Biochemist: Which surface of the target does this nanobody cover? The target is a mycobacterial C40 family peptidase.

Target sequence: MPPGRGGQAVQAALSKLGRPYVWGAKGPSAFDCSGLTGWAWRQAGVQLGPDTYTQVNQGVAVPPGEVRAGDLIFPKASYDGRGPGHVMLAISSTQVVHAPQTGDVVRIAPMPPGFIARRPVAT

Starting nanobody: EVKLVESGGGLVQPGGSLRLSCAASGFTVSTYYMAWYRQTPGKQRDLVADIDPDGEIAYGDSVKGRFTISRDNTKNTVYLQMNSLKPEDTAVYYCTAVDINPANFENVKMSWGQGTQVTVSS

Here is the predicted structure of the unmutated complex.
């Protein structure tokens, strides 16, 4: 059974585990946080905006209890005066994949305790 | 049960070669993201090489051109051919596997072997 677009995006992101975080990078060999989500969703045929502040407004809002593979996860702890400073990609209701920060790599992590979620849609 | 067993490490002189093996059981290597990582004392594990189910391969910058990852589906084994070894390649080398099938995302995790020591010194 072929995966849905969210599953395709997650599969793509997981194929990049261990790649370095580089500020401003958008793949395929290095990523910042929104670069990883943007690159992953492009593999599923959906274009996202270039940063967290654009991506947080794309797609449809997702209640936290309805998160599924491919949903964009914006930790509330990352919010600044303009919006979220970080974005992650839900693998499941309990895990994310993300490019966390300079000096780190694309990695799996637990779902953060407080977040805003968005589900990209085809355009 | 996913199980990974690394072998082929040892002591080798600079410029030498080694071939590491990662024998897998409980899954088919061609259907998983497979990778070699290495860890030197006091540092995080670094990606050395990976191969995904589509056969896409990437290497860490410091090993590109010297190391080659491959897999043998008949033996359910992933290899790391290490040529032109340098003292900086000294590390414990780990094999890892991740099921990236969307049907299994609720249980996704990185599975690790026990590691095999590679020492490059004269």
């Amino acid at each position: 059974m072929p995966p849905g677009r969210g599953g395709q995006a997650v599969q793509a992101a997981l194929s990049k585990l261990g790649r370095p975080y580089v500020w401003g990078a958008k793949g395929p060999s290095a990523f910042d946080c929104s670069g990883l989500t943007g690159w992953a969703w492009r593999q599923a045929g959906v274009q996202l905006g270039p940063d967290t502040y654009t991506q947080v407004n794309q797609g449809v809002a997702v209640p936290p209890g309805e998160v599924r593979a491919g949903d964009l996860i914006f930790p509330k702890a990352s919010y600044d005066g303009r919006g979220p400073g970080h974005v992650m990609l839900a693998i499941s209701s309990t895990q994310v994949v993300h490019a966390p920060q300079t000096g780190d790599v694309v990695r799996i992590a637990p779902m953060p305790p407080g977040f805003i979620a968005r589900r990209p849609v085809a355009t | 049960e996913v199980k990974l067993v690394e072998s082929g490490g040892g002591l080798v002189q600079p410029g030498g070669s080694l071939r590491l093996s990662c024998a897998a059981s409980g899954f088919t290597v061609s259907t998983y993201y497979m990778a070699w990582y290495r860890q030197t004392p006091g540092k995080q594990r670094d990606l050395v090489a990976d191969i995904d189910p589509d056969g896409e391969i990437a290497y860490g910058d410091s090993v590109k051109g010297r190391f080659t990852i491959s897999r043998d589906n008949t033996k359910n084994t992933v290899y790391l051919q290490m040529n032109s070894l340098k003292p900086e390649d000294t590390a414990v080398y780990y094999c890892t596997a991740v099921d990236i099938n969307p049907a299994n995302f609720e249980n996704v995790k990185m599975s690790w072997g026990q590691g095999t020591q590679v020492t490059v010194s004269s």

Structural biologist: It covers a helix bearing target Q11 and L14, the following loop with L17 and R19, and a neighbouring patch around I91. All the structures and binding changes here are computed from modelled interfaces, not measured. We compare each design with the best so far, the reference.

Biochemist: Do the binder swaps D52Y and I100N together push affinity up or down?

Structural biologist: Up, by prediction, making this the reference. In CDR2, D52 only grazes target S15, whereas tyrosine rests against it and hydrogen-bonds to the backbone of S15 and L17. In CDR3, I100N gives up a backbone hydrogen bond to target Q11 and most of its contact with L14. Binder P102 also leaves target P3.

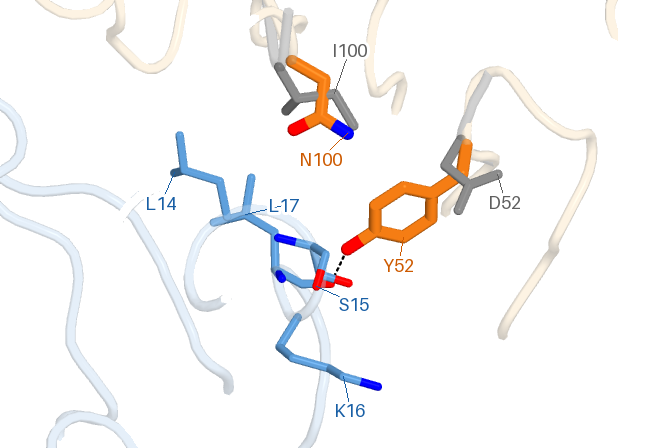
D52Y and I100N near target L14, S15 and L17, with the old binder laid onto the new pose, old side chains gray, new ones orange and target residues blue. Throughout, dashed lines are the polar contacts of just the one model drawn; some don't hold up in repeat predictions, and the text doesn't count them.

Biochemist: Should I prioritize a design with N100I?

Structural biologist: Yes, predicted binding rises, and we keep it. Isoleucine again lies against target L14, which probably prefers a hydrocarbon neighbour to a polar amide, and binder Y52 adds a hydrogen bond to L14's backbone. Only D52Y now differs from the start, so it accounts for the gain so far.

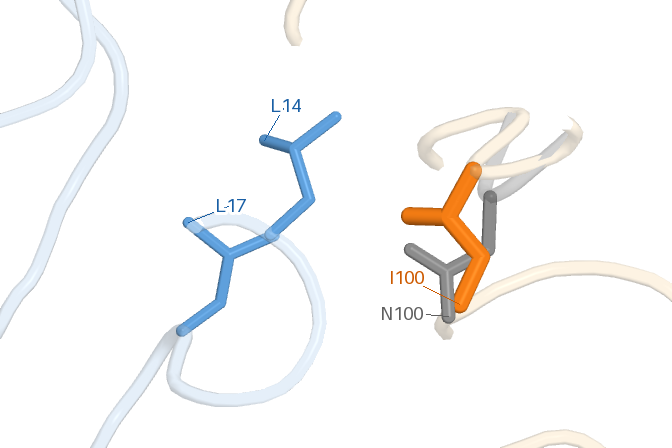
N100I beside target L14 and L17.

Biochemist: Would F105V with V108L be expected to raise or lower binding?

Structural biologist: Lower it sharply, most likely. In the reference, binder F105 spans target G7, V10, Q11, L14 and I91, and its CDR3 neighbour V108 also meets I91. The new design cannot be placed reliably, so I can't say which swap is responsible.

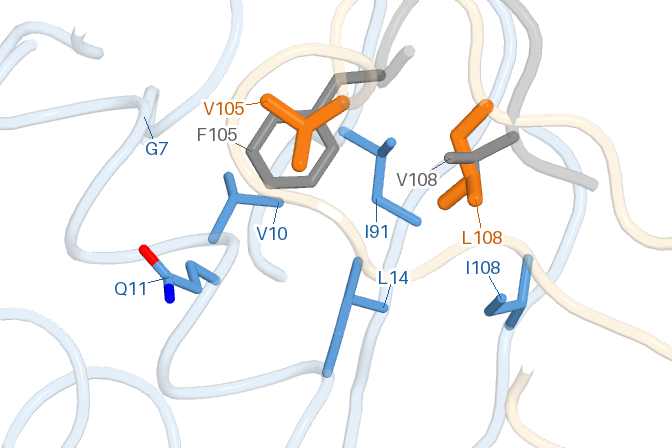
F105V and V108L among target V10, Q11, L14 and I91.

Biochemist: What's the verdict on V108L alone?

Structural biologist: Unfavourable, with far weaker predicted binding. Valine sits against target I91, while leucine leaves the binding arrangement uncertain. Both are hydrophobic, so I suspect the extra length or different branching fits poorly in this reference.

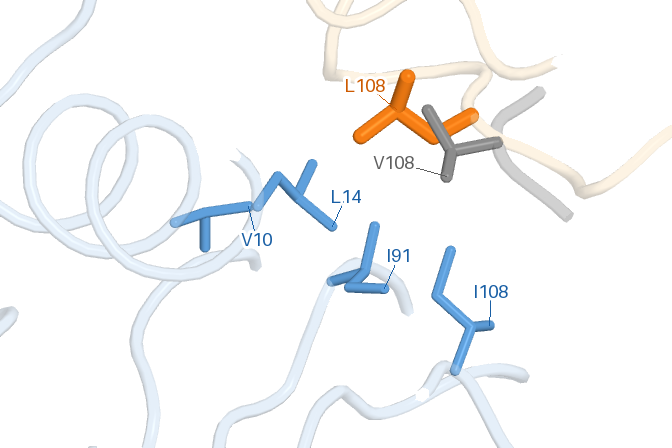
V108L near target L14, I91 and I108.

Biochemist: What does I100N plus P102W do to binding?

Structural biologist: It greatly weakens modelled binding. The original residues lean on target L14 and Q11 respectively, and no dependable complex emerges without them. Asparagine has already fared worse than isoleucine, and bulky tryptophan may add trouble, but their effects aren't separated.

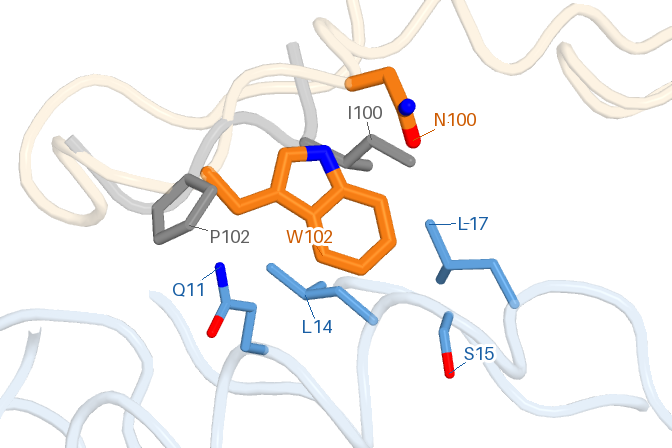
I100N and P102W near target Q11, L14 and S15.

Biochemist: I'd welcome your opinion on whether Y52F moves affinity up or down.

Structural biologist: Up, in the prediction, and it becomes the reference. Phenylalanine stays against target S15 but lacks the hydroxyl for those backbone hydrogen bonds. Such bonds may barely repay the cost of shedding water. Binder E56 also gains a salt bridge to target R19, which could contribute.

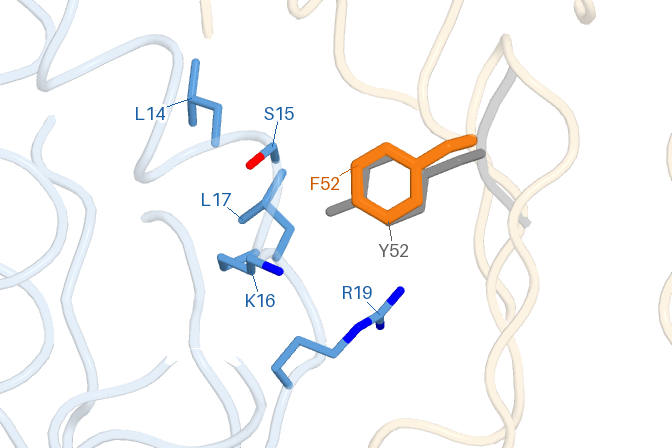
Y52F beside target L14, S15, L17 and R19.

Biochemist: Should F105L with V108L be high on my list to make?

Structural biologist: No, computed binding falls steeply. L105 retains only target V10 from the ring's broad footprint, although L108 keeps target I91 and reaches I108. Lost helix coverage or a poor fit at binder position 108 could be responsible.

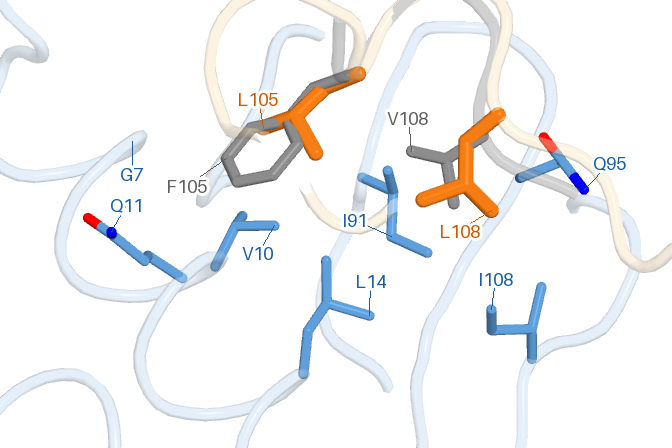
F105L and V108L among target V10, L14, I91 and I108.

Biochemist: Relative to the reference, would P102T raise or lower binding?

Structural biologist: It is expected to raise it, so we carry it forward. Proline touches target Q11, whereas threonine has no consistent partner. Elsewhere, binder V98 gains target L17, F105 trades target L14 for A69, V108 picks up L14, and the E56 salt bridge goes. Removing proline's backbone constraint may let CDR3 settle more comfortably.

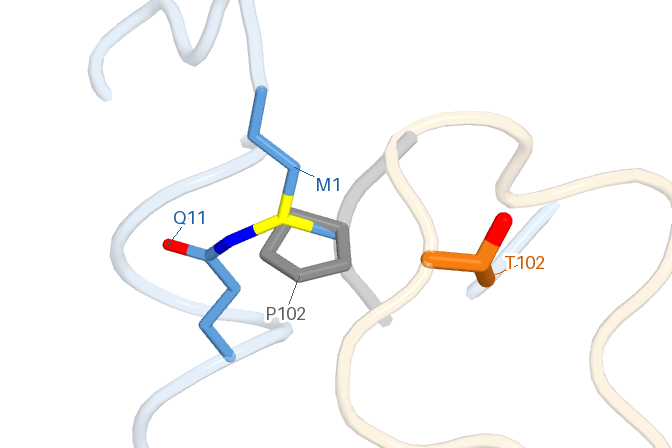
P102T with target M1 and Q11.

Biochemist: What's your verdict on F105L by itself?

Structural biologist: Neutral. Predicted binding is about the same, and F105 stays. The ring covers target G7, V10, Q11, A69 and I91, while leucine holds just V10. The contacts don't explain why that loss costs so little.

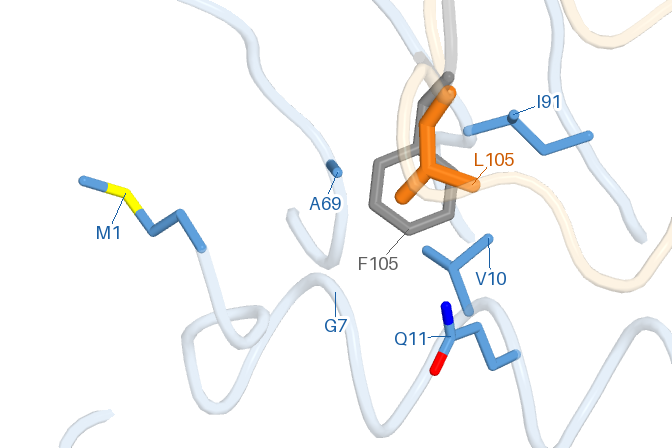
F105L among target G7, V10, Q11, A69 and I91.

Biochemist: What does pairing F105L with V108L do on this reference?

Structural biologist: Nothing notable; modelled binding holds steady, and we keep neither. L105 touches target M1, P2, V10 and I91, while L108 keeps I91 but loses L14. Binder V98 leaves target L17, and E56 regains its salt bridge. The same pair does badly alongside P102, so T102 seems to make the loop more accommodating.

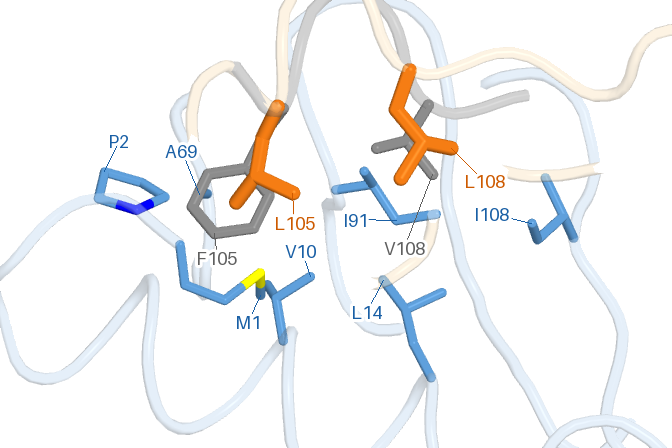
F105L and V108L near target M1, P2, V10 and I91.

Biochemist: Does V108S send affinity up or down?

Structural biologist: Far down, by prediction. Valine nestles against target L14 and I91, while serine hardly reaches I91. A small polar side chain probably covers this greasy patch poorly, and the return of binder E56's salt bridge doesn't compensate.

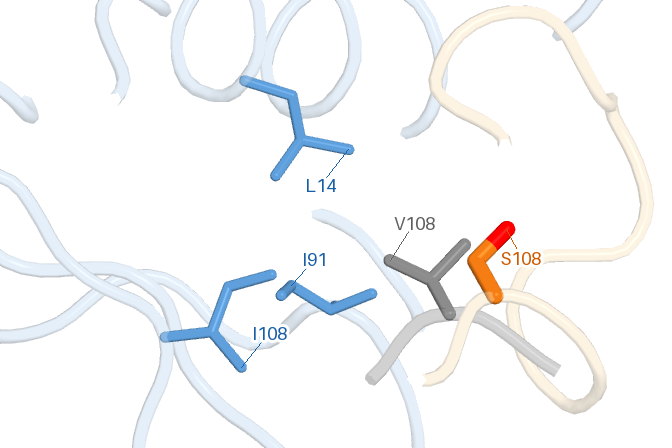
V108S beside target L14, I91 and I108.

Biochemist: Should I prioritize Y33L combined with F52S?

Structural biologist: No, expected binding drops heavily. In CDR1, Y33 lies against target L17, while L33 meets S15 instead. F52 covers both, but serine makes no lasting contact. The whole binder shifts, losing contacts with target V105, R107 and I108, while gaining backbone hydrogen bonds to Q11 and Q95 and bringing its own M110 onto L17. The rings may help set its orientation, though neither swap is isolated.

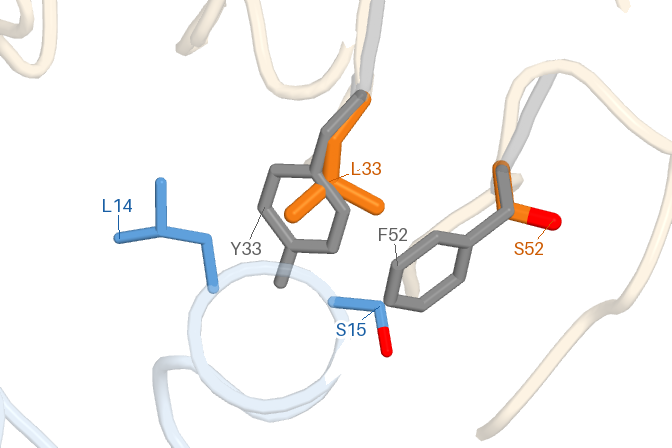
Y33L and F52S near target L14 and S15, with the old binder laid onto the new pose.

Biochemist: Would F52N raise or lower binding?

Structural biologist: Neither, according to the prediction, so F52 remains. Asparagine merely brushes target S15 and R19, giving up the ring's fit against S15 and L17. Binder F105 gains target P3, perhaps offsetting that. A ring at position 52 is apparently not essential.

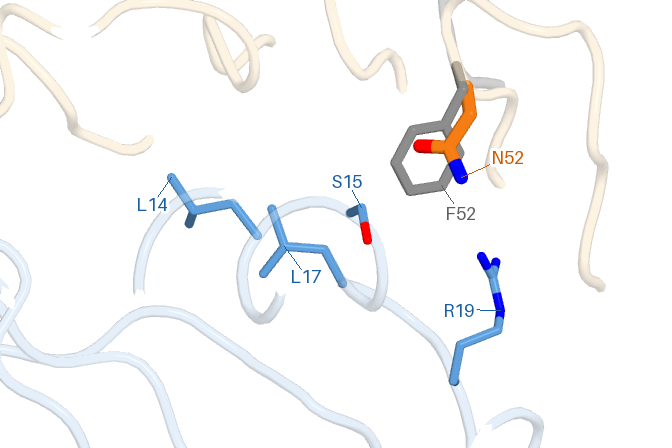
F52N beside target S15, L17 and R19.

Biochemist: And the verdict on D50I?

Structural biologist: Strongly unfavourable for predicted binding. D50 in CDR2 forms a salt bridge with target R19, and the isoleucine design finds no convincing placement. It probably leaves arginine's positive charge without a close partner.

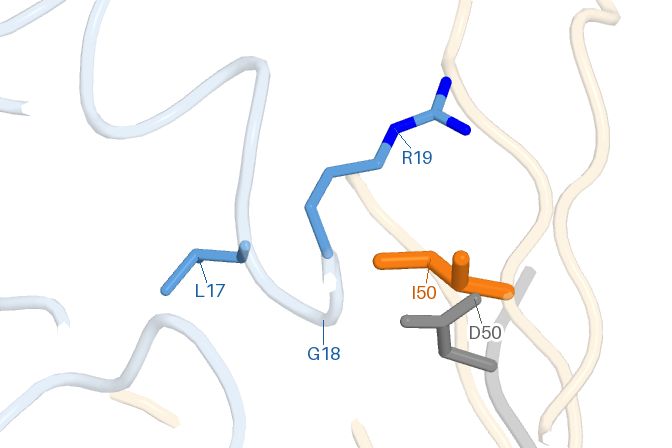
D50I near target L17, G18 and R19.

Biochemist: What do V98A and T102R together do to binding?

Structural biologist: They weaken it severely in the model. V98 contacts target L17 and I108, T102 has no regular partner, and the new geometry is too uncertain to read. Alanine might leave a hydrophobic gap, or arginine might disturb the loop.

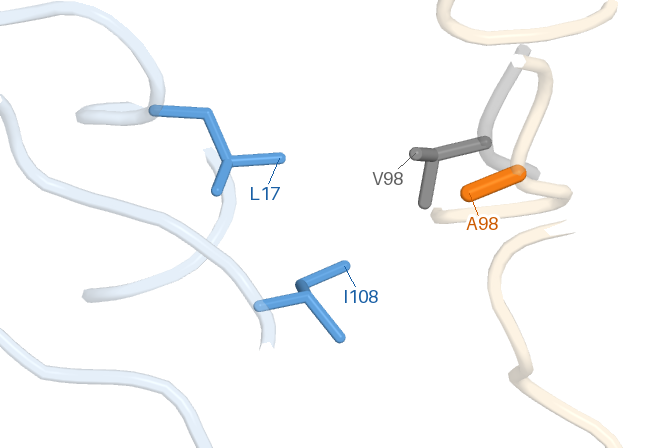
V98A beside target L17 and I108.

Biochemist: Which way does F52Y push affinity now?

Structural biologist: Neither direction, the prediction suggests, and we retain F52. Tyrosine still rests on target S15 and hydrogen-bonds to the backbone of S15 and L17, without evident benefit. Phenylalanine's earlier advantage doesn't show alongside T102, and the contacts don't reveal why.

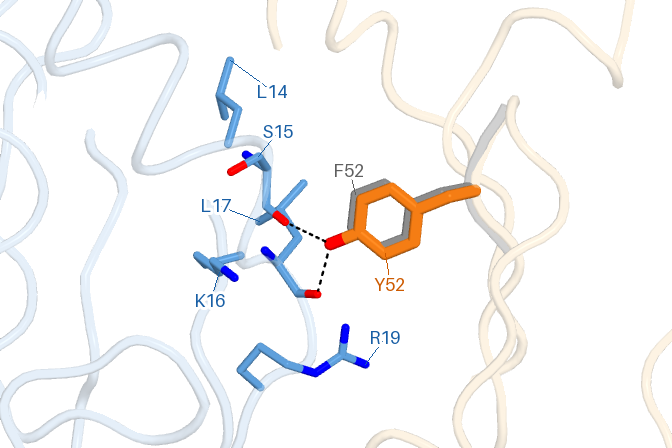
F52Y beside target S15, K16 and L17.

Biochemist: Is V108W a swap to prioritize?

Structural biologist: No, computed binding is far weaker. Valine fits against target L14 and I91, whereas tryptophan yields no trustworthy complex. Its large ring system is probably too much for a space where even leucine is only sometimes tolerated.

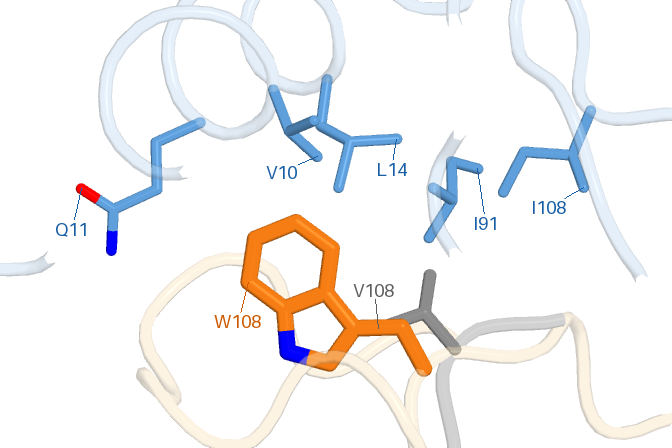
V108W among target V10, L14, I91 and I108.

Biochemist: Would you expect E56V to raise or lower binding?

Structural biologist: Neither; predicted binding is essentially unchanged, and the reference stands. E56 in CDR2 only skims target R19 here, and valine has no stable contact. Its intermittent salt bridge seems dispensable, unlike that of D50.

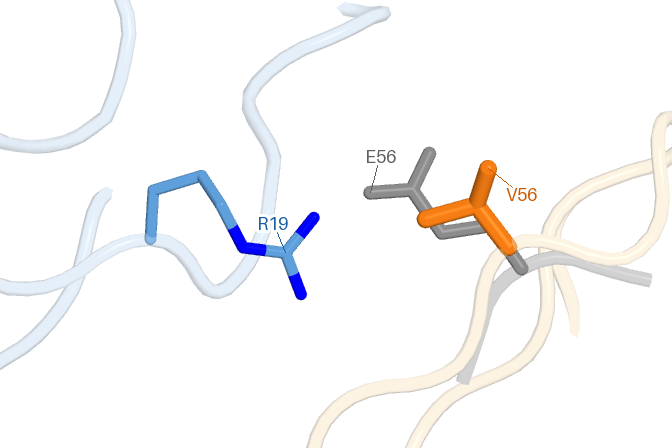
E56V with target R19.

Biochemist: Which design comes out best overall?

Structural biologist: The one carrying D52F and P102T relative to the start. Its predicted binding is far better than the starting design's, and its interface is modelled with confidence.

Its sequence is: EVKLVESGGGLVQPGGSLRLSCAASGFTVSTYYMAWYRQTPGKQRDLVADIFPDGEIAYGDSVKGRFTISRDNTKNTVYLQMNSLKPEDTAVYYCTAVDINTANFENVKMSWGQGTQVTVSS

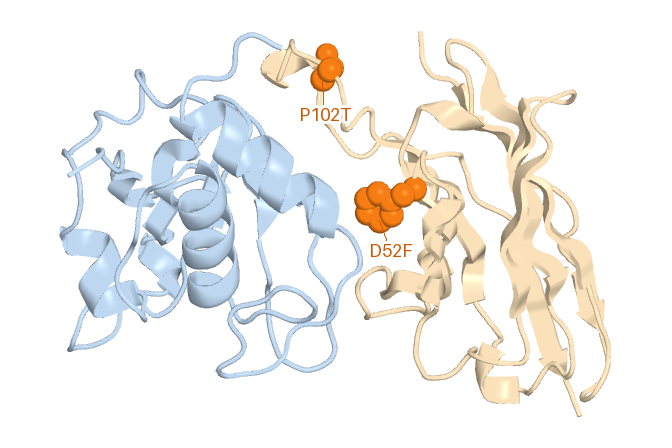
The whole final complex, with the target pale blue, the binder pale orange and the changed side chains, F52 and T102, as orange spheres.

Biochemist: So what does this target want from a binder?

Structural biologist: The predictions favor fitted hydrophobic contacts beside a charged anchor, binder D50 paired with target R19. In CDR3, they favor isoleucine at 100 against target L14 and compact valine at 108 against L14 and I91. Binder F105 covers the helix, though leucine can serve when position 102 is threonine, itself preferred over proline.

Around target L17 sit binder Y33, V98 and F52, with tyrosine or asparagine also tolerated at 52. Y33 and V98 change only in paired swaps, so their individual importance is less certain. The framework extends the interface, with Q44 hydrogen-bonding to target D104, R45 making a backbone hydrogen bond to target R107, and L47 lying on target G18 and V105.

The predictions argue against replacing the acid at 50 with a hydrophobe, putting a small polar or very bulky residue at 108, or removing the rings at 33 and 52 together. They also suggest judging each swap in its current background, since a single loop residue can change what its neighbours tolerate.